The target is a DUF4145 domain-containing protein from Enterobacteriaceae.

Target sequence: MNFYVFMNVAQFDVVPDSMIQIMSTTDNIGAVLRSHLICEQLAEAWVCGICNNENVFGTADDRVKIECNAKLKVARNLGLPIPLYNAMKRLNTLRNLFAHTHQADISDNVIASITDNIRSMSPDRTLVGLADPEIEIYDEDGSVQGRHLFSSTATPGRIKLAVLTAEIIRHTVQKAQEINTARSIADFTMR

Its site offers a strand, E134 to Y138, which runs into an acidic loop around E140. Alongside lie helical surfaces, one carrying P16, M19, I20 and M23, another V163, A166, E167 and R170.

We begin with a 65-residue minibinder whose first strand pairs with the target's strand, while its first helix and second strand rest against the target's helices.

Starting binder: MRRKLTEEEKELLKEFFEAYLSGEPNKELAEKFLKSVKEKGGLKVYVIRMVINGEDLYAIFAEED

Predicted structure:
Amino acid sequence: MNFYVFMNVAQFDVVPDSMIQIMSTTDNIGAVLRSHLICEQLAEAWVCGICNNENVFGTADDRVKIECNAKLKVARNLGLPIPLYNAMKRLNTLRNLFAHTHQADISDNVIASITDNIRSMSPDRTLVGLADPEIEIYDEDGSVQGRHLFSSTATPGRIKLAVLTAEIIRHTVQKAQEINTARSIADFTMR
Amino acid sequence: MRRKLTEEEKELLKEFFEAYLSGEPNKELAEKFLKSVKEKGGLKVYVIRMVINGEDLYAIFAEED
């Protein structure tokens, strides 16, 4: 893994702006599409970082068009942790569902599946680990409306998805950095 | 009814998100952002407190429109 190639291909200098857009919207479709776009960029960046080549998927004038599911499989085969692969694949499936139907709901099953994969990567299970995180809600007048658990049905699915997207980013960046310091040529060249 | 984030608020959230990704303490950044929210109103805000590696880590989401 070349961590600088990974971060450059991931466009990490603009990821905070993309997260702010996810955080600030009430549109489920927009939140899912943006979260998926980040995950697809992370998968591409993983492949480029492992291969030490920012142009694995081509240059601006000669792009290699590969569907997201295929990019995810290549990233998995190049050592992307299985829980991250599963989480990113669930987002890609949700995005496809939104594209093929008039569905705009983020199902509890999708949230639970992504949550379980993220928890498997955290030894202390901090996202929804020993205590289901408390969400404090501030109303438009600046007062506290209430407090609910992350798992509560009162928490919008897009807010749950935004938290999980941030966790996917955090874990993927952390793993790329770890591999950069401990890489092996044998591991890089295996399929 | 809902307003847009100010440029200062966007910079605070950007710095907050960067701290979140590194697992660094971010409570002071959260308090600065929430002070602006309380003073100006016009946003709906979700504050999530998580424990990561034995430390509190905050995630904040603000809805425009």
């Amino acid at each position: 893994m070349n961590f600088y190639v990974f971060m450059n291909v991931a466009q990490f200098d603009v990821v905070p702006d993309s997260m702010i857009q996810i955080m600030s919207t009430t549109d489920n479709i927009g939140a899912v599409l943006r979260s998926h776009l980040i995950c697809e960029q992370l998968a591409e960046a993983w492949v480029c970082g492992i291969c030490n080549n920012e142009n694995v998927f081509g240059t601006a004038d000669d792009r290699v068009k590969i569907e997201c599911n295929a990019k995810l499989k290549v990233a998995r085969n190049l050592g992307l942790p299985i829980p991250l692969y599963n989480a990113m694949k669930r987002l890609n499936t949700l995005r496809n569902l939104f594209a093929h139907t008039h569905q705009a709901d983020i199902s509890d099953n999708v949230i639970a599946s992504i949550t379980d994969n993220i928890r498997s990567m955290s030894p202390d299970r901090t996202l929804v680990g020993l205590a289901d995180p408390e969400i404090e809600i501030y109303d438009e007048d600046g007062s506290v409306q209430g407090r609910h658990l992350f798992s509560s049905t009162a928490t919008p699915g897009r807010i749950k998805l935004a938290v999980l997207t941030a966790e996917i980013i955090r874990h993927t960046v952390q793993k790329a950095q770890e591999i950069n310091t401990a890489r092996s040529i044998a591991d890089f060249t295996m399929r | 009814m809902r307003r847009k984030l100010t440029e200062e608020e966007k910079e605070l959230l950007k710095e907050f998100f960067e701290a979140y990704l590194s697992g660094e303490p971010n409570k002071e950044l959260a308090e600065k952002f929430l002070k602006s929210v309380k003073e100006k109103g016009g946003l709906k805000v979700y504050v999530i407190r998580m424990v990561i590696n034995g430390e509190d880590l905050y995630a904040i989401f603000a809805e425009e429109d």

Every structure and every effect on binding here is computed, and none is measured. Each candidate is made from the best design so far and compared with it.

## Candidate 1: K44I

The binder is altered by K44I, and its predicted grip on the target tightens. Position 44 opens the binder's first strand, where lysine lies against the target's I137. Isoleucine only brushes the target's I137, Y138 and E140, and the binder's L43 loses its backbone hydrogen bond to E140. The contacts hardly explain a gain, but isoleucine branches close to the backbone and favors strands, so it may steady this one. We keep the swap.

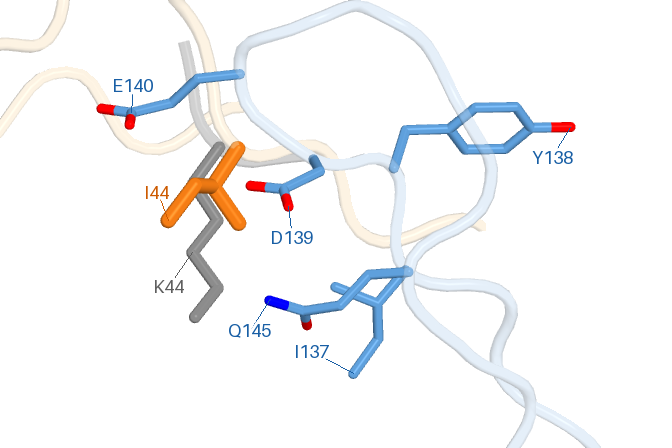
K44I beside the target's I137, Y138 and E140, with the old side chain gray, the new one orange and target residues blue. Dashes in these pictures mark polar contacts in a single prediction; the discussion ignores those that don't recur across predictions.

## Candidate 2: I44R

Binding-wise, the I44R variant is predicted to be impaired. Arginine restores contact with the target's I137 and adds a hydrogen bond to its Q145, yet I44 stays. Both long, positively charged side chains have now done worse than isoleucine, which suggests that a compact strand former is worth more here than extra reach.

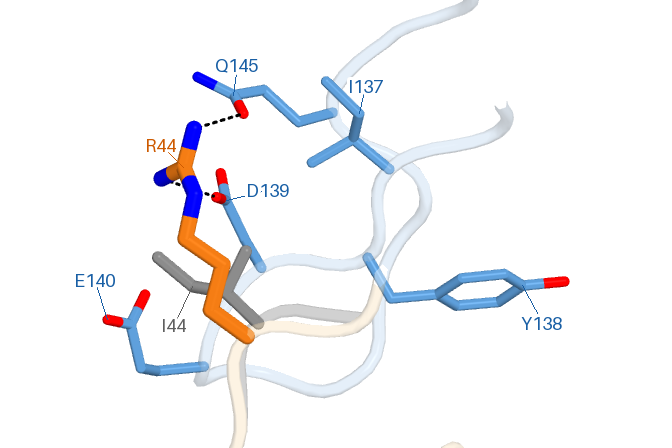
I44R with the target's I137, Y138, E140 and Q145.

## Candidate 3: F16I

In this model, F16I appears to leave the binder better at binding the target. Position 16 is in the binder's first helix, and neither residue touches the target consistently. Elsewhere, the binder's I44 settles against the target's E140 and I52 against R170, while F17 leaves M23. The benefit is presumably indirect, perhaps through how the helix sits within the binder. I16 is carried forward.

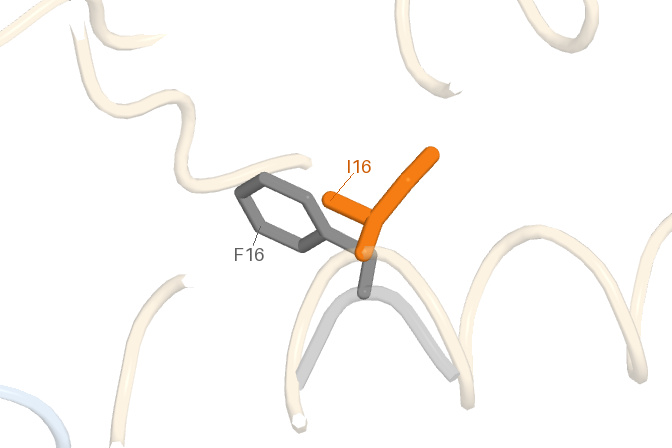
F16I, with no target residue close enough to be drawn.

## Candidate 4: K38L/M50N

Introduced into the binder, K38L/M50N gives a predicted affinity that is compromised. In the binder's second helix, leucine keeps lysine's contact with the target's Y138 and adds G142. In the first strand, methionine lies against the target's V128 and E167, whereas asparagine meets L127 and P133. A short polar side chain may be a poor match for those nonpolar neighbors, but the swaps come together, so we cannot blame either alone. Both are dropped.

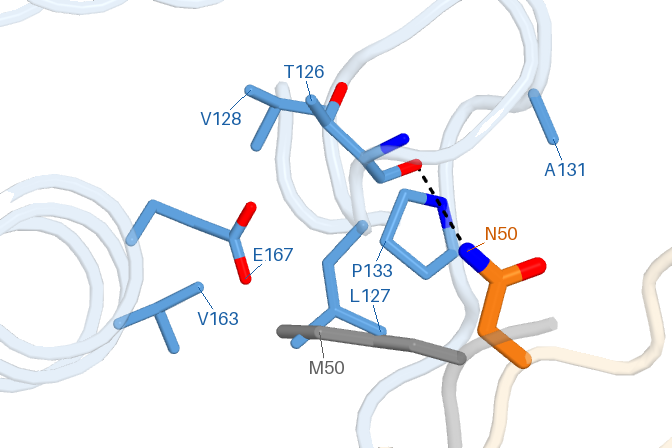
M50N among the target's L127, V128, P133 and E167.

## Candidate 5: L43F

When you put L43F into the binder, predicted affinity for the target falls sharply. In the loop before the first strand, leucine and phenylalanine alike just graze the target's Y138, D139 and E140. The binder's I52 loses contact with the target's R170, but so little change does not account for so large a drop. Perhaps the ring fits badly in the binder's own loop. L43 stays.

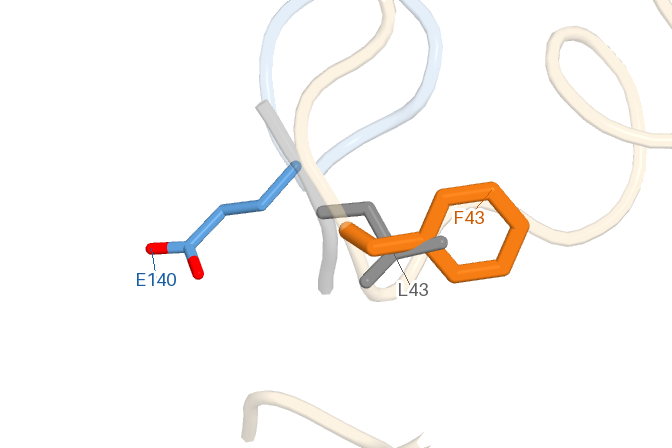
L43F near the target's E140.

## Candidate 6: V45A

Following V45A, predicted binding to the target is greatly reduced. Valine sits in the binder's first strand, its backbone hydrogen-bonded to the target's Y138. With alanine, no reliable bound arrangement emerges, so we have no new contacts to read. Alanine has the same backbone groups, but it is smaller and a poorer strand former, which may undermine the pairing. We keep valine.

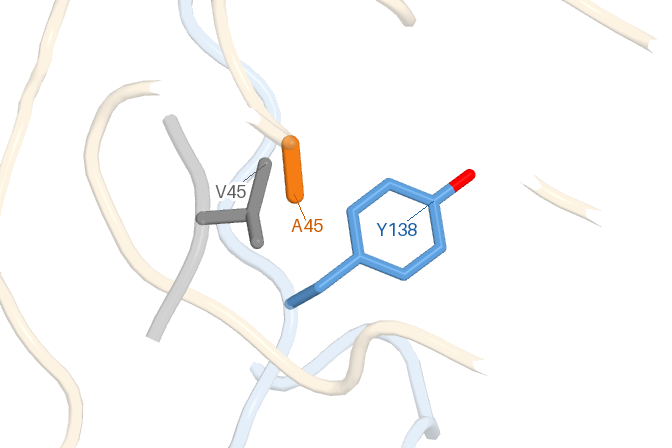
V45A and the target's Y138, with the variant laid onto the earlier design's pose.

## Candidate 7: R49K/V51E

The binder is altered by R49K/V51E, and its modelled hold on the target becomes firmer. Both positions are in the first strand. Arginine only skims the target's P133 and E134, whereas lysine makes a backbone hydrogen bond with E134, extending the strand pairing. At 51, valine's faint contact with the target's T126 and L127 gives way to a glutamate with no lasting partner.

The whole binder also shifts. Its Y20 gains hydrogen bonds to the backbone of the target's A166 and E167, and its L21 reaches V173, while L13 and K14 leave the target's I20 and P16. This comparison cannot divide the credit, and both swaps go forward.

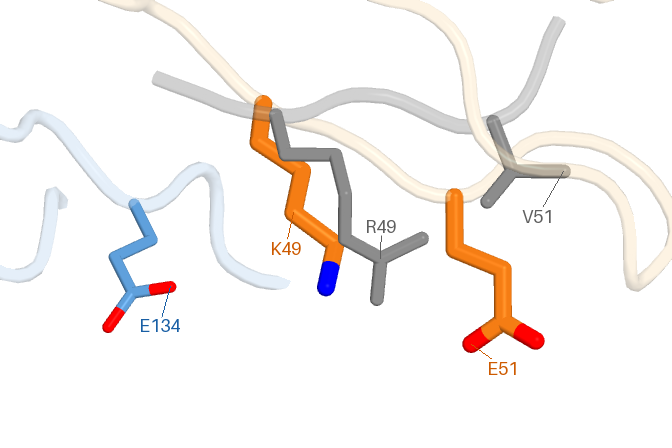
R49K/V51E with the target's E134.

## Candidate 8: F61E

Binding-wise, the F61E variant comes out impaired in the prediction. From the binder's second strand, phenylalanine covers a nonpolar patch formed by the target's P16, M19, I20 and M23. Glutamate finds no stable contact at all. A charged group is costly to pull out of water, and it likely gets nothing in return from this surface. F61 is retained.

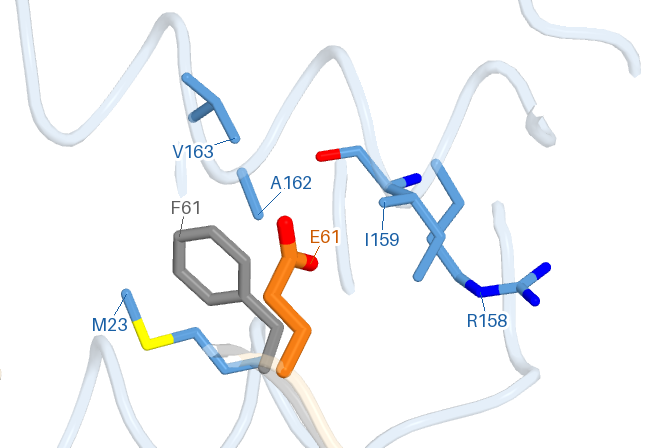
F61E with the target's M23, I159, A162 and V163, the old binder laid onto the new pose.

## Candidate 9: Y20L

In this model, Y20L appears to leave the binder no better or worse at binding the target. Tyrosine, in the first helix, rests on the target's A166 and R170 and hydrogen-bonds to A166 and E167. Leucine keeps only the contact with R170, while the binder's F17 and L21 pick up the target's F12. Either the hydrogen bonds add little, or the new nonpolar contacts make up for them. With no gain, Y20 stays.

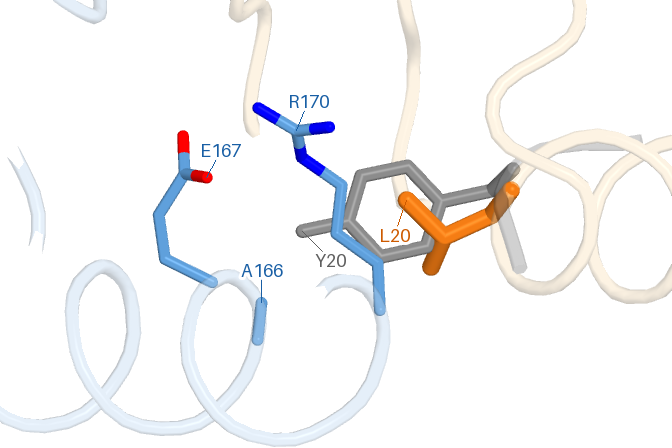
Y20L against the target's A166, E167 and R170.

## Candidate 10: K49R

Introduced into the binder, K49R gives a computed affinity that is essentially conserved. Arginine keeps the backbone hydrogen bond to the target's E134 and adds a salt bridge to it, with no evident benefit. Notice that this undoes half of candidate 7. Since the gain survives, V51E is its likelier source, presumably acting indirectly. The best design so far keeps K49.

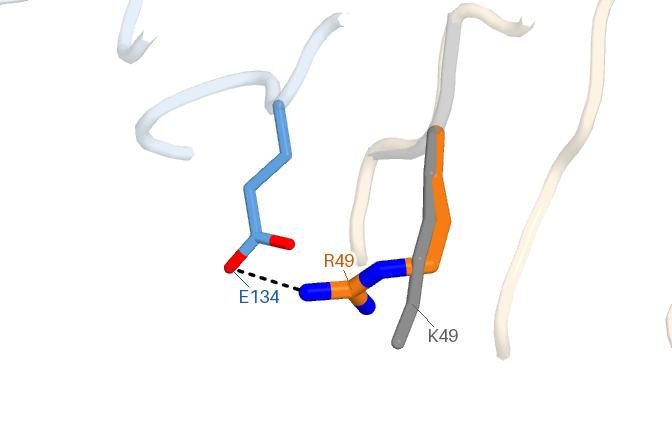
K49R beside the target's E134.

## Candidate 11: Y46H

When you put Y46H into the binder, predicted affinity for the target holds. From the first strand, tyrosine spans the target's I20, M23, S24 and I137. The smaller histidine reaches just M23 and S24, but the binder's I48 now meets M23 too, and its F17 and L21 meet P16 and F12. Neighbors may be compensating for the smaller ring. We stay with Y46.

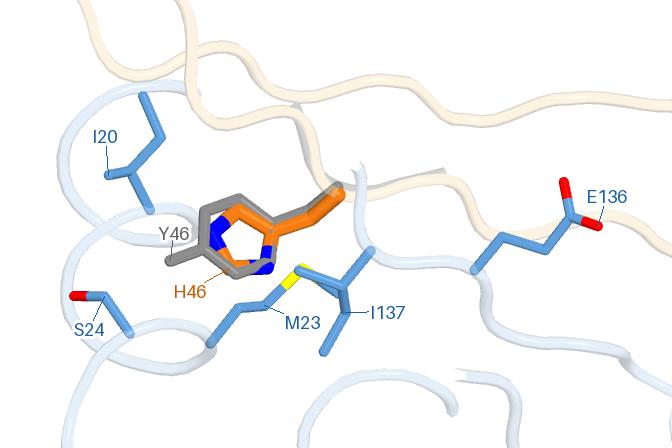
Y46H among the target's I20, M23, S24 and I137.

## Candidate 12: V37Y

Following V37Y, predicted binding to the target is about the same. Valine, in the second helix, touches the target's Y138. Tyrosine does too, and it extends into the target's loop to hydrogen-bond with the backbone of D139 and G142. However, the binder's L34 and K38 lose Y138, and its I44 loses E140. This looks like an even trade, and the swap is not kept.

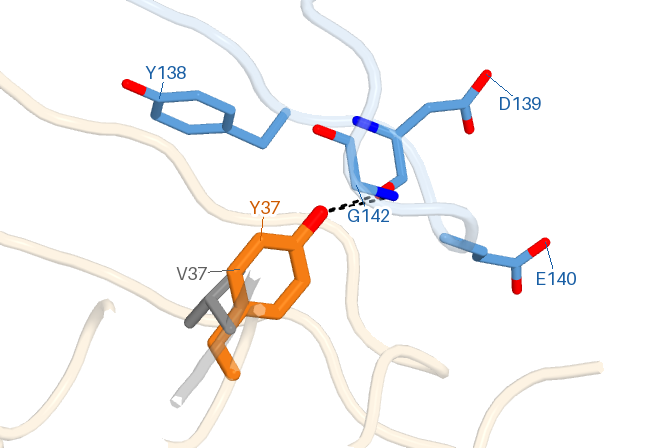
V37Y with the target's Y138, D139 and G142.

## Candidate 13: R2Y/Y20Q

The binder is altered by R2Y/Y20Q, and its predicted grip loosens a great deal. Near the binder's N-terminus, R2 has a salt bridge and a backbone hydrogen bond with the target's E140, and tyrosine merely leans on that residue. At 20, glutamine loses the hydrogen bonds and scarcely reaches the target's A166 and R170. We give up a charge pair and a broad packing surface together, so either or both could be responsible. Neither swap is kept.

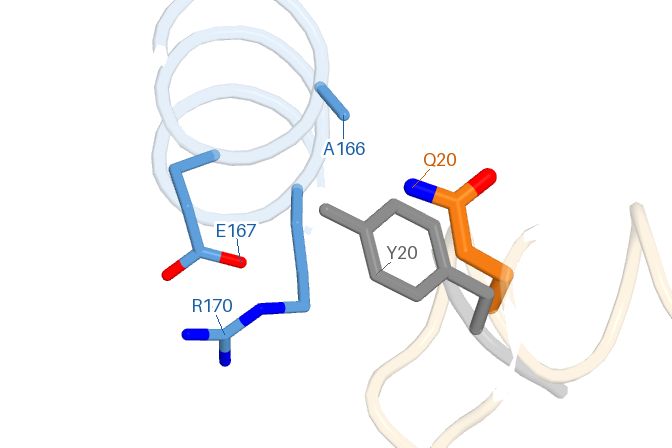
Y20Q near the target's A166, E167 and R170.

## Candidate 14: Y20F

Binding-wise, the Y20F variant is predicted to be roughly unchanged. Removing the hydroxyl removes this residue's hydrogen bonds, but the ring still lies on the target's A166 and R170. The binder's L21 again picks up the target's F12. Taken with leucine, this suggests that nonpolar bulk matters more at 20 than hydrogen bonding. Y20 remains in place.

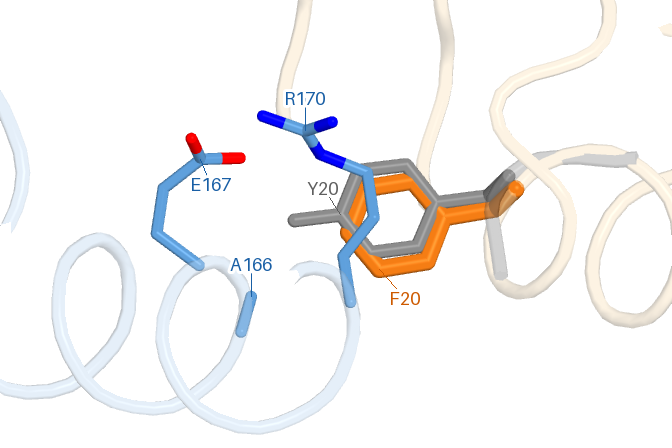
Y20F against the target's A166, E167 and R170.

## Candidate 15: F61I

In this model, F61I appears to leave the binder much worse at binding the target. Isoleucine keeps the target's M23 and finds I159, but lets go of P16, M19 and I20. The binder shifts, and its Y20 and L21 lose the contacts they gained in candidate 7. Isoleucine fares even worse than glutamate, so being hydrophobic is evidently not enough. The size and flat shape of the ring probably matter, and we keep F61.

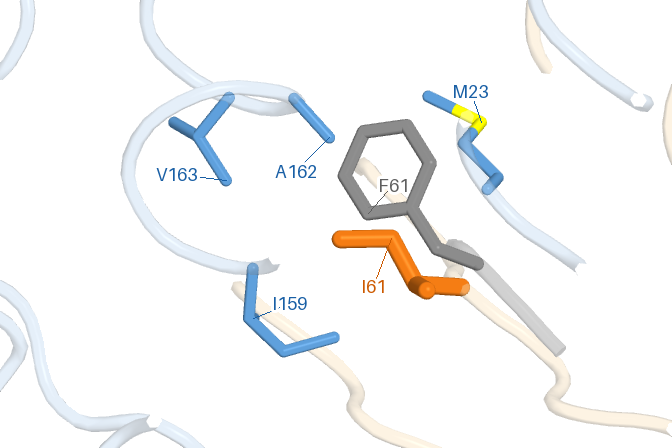
F61I with the target's M23, I159, A162 and V163, the old binder laid onto the new pose.

## Candidate 16: E63L

Introduced into the binder, E63L leaves the expected affinity about where it was. At the end of the second strand, glutamate and leucine both lie against the target's I20. Leucine might seem the more natural partner, but the binder's Y46 loses its own contact with I20, which could cancel any benefit. E63 stays.

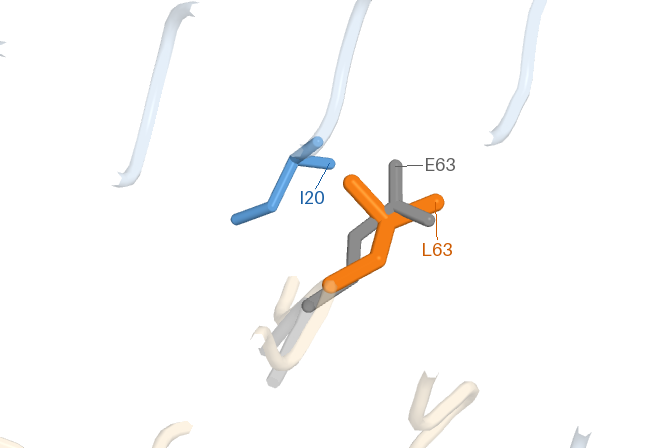
E63L beside the target's I20.

## Candidate 17: V45W/A62F

When you put V45W/A62F into the binder, computed affinity for the target drops steeply. Tryptophan preserves valine's backbone hydrogen bond and side-chain contact with the target's Y138. In the second strand, alanine is only marginally in reach of the target's I20, while phenylalanine presses on S24. The binder shifts, costing its Y20 the hydrogen bonds to the target's backbone and its L21 the contact with V173. The added bulk may force that move, though we cannot say which ring is responsible. Both swaps are discarded.

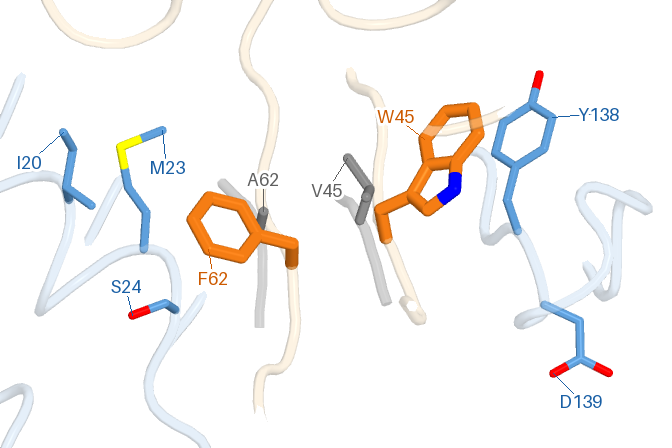
V45W/A62F with the target's I20, S24 and Y138, the old binder laid onto the new pose.

## What this target asks of a binder

The best design overall is candidate 7, which carries K44I/F16I/R49K/V51E. It is predicted to bind far better than the starting design, with a confidently modelled interface.

Final binder: MRRKLTEEEKELLKEIFEAYLSGEPNKELAEKFLKSVKEKGGLIVYVIKMEINGEDLYAIFAEED

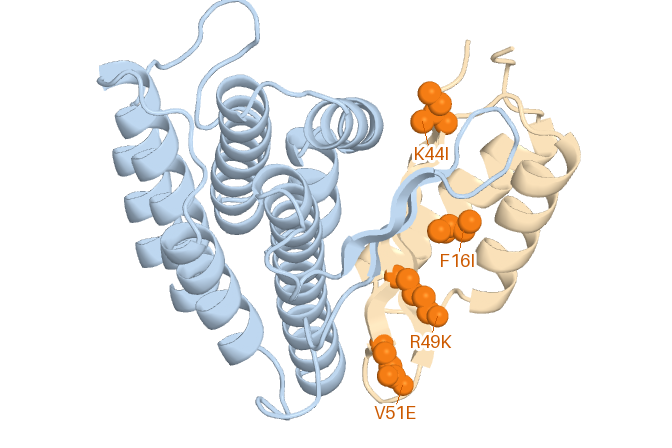
The final complex, with the target pale blue, the binder pale orange and the side chains that differ from the start as orange spheres.

The predictions favor a binder strand paired along the target's exposed strand, with the backbones of V45, V47 and K49 bonded to the target's Y138, E136 and E134. They favor strand-forming side chains there, isoleucine at 44 and valine at 45, while lysine and arginine serve equally at 49. The binder's R2 and G42 hold the target's E140, and its second helix rests on Y138.

On the helical side, they favor phenylalanine at binder position 61, covering the target's P16, M19, I20 and M23, and a sizeable hydrophobic residue at 20 against R170, whether tyrosine, phenylalanine or leucine. Positions 37, 46 and 63 tolerate the alternatives tried. The binder's I16 and, by inference, E51 seem to help without any steady target contact.

The predictions argue against giving up the ring at 61, shrinking 45, putting phenylalanine at 43 or placing a long positive side chain at 44. They also disfavor the paired swaps K38L/M50N, R2Y/Y20Q and V45W/A62F. Extra side-chain hydrogen bonds and salt bridges bring no predicted gain by themselves here, so the better prospect is to preserve the strand pairing and the nonpolar fit beside it.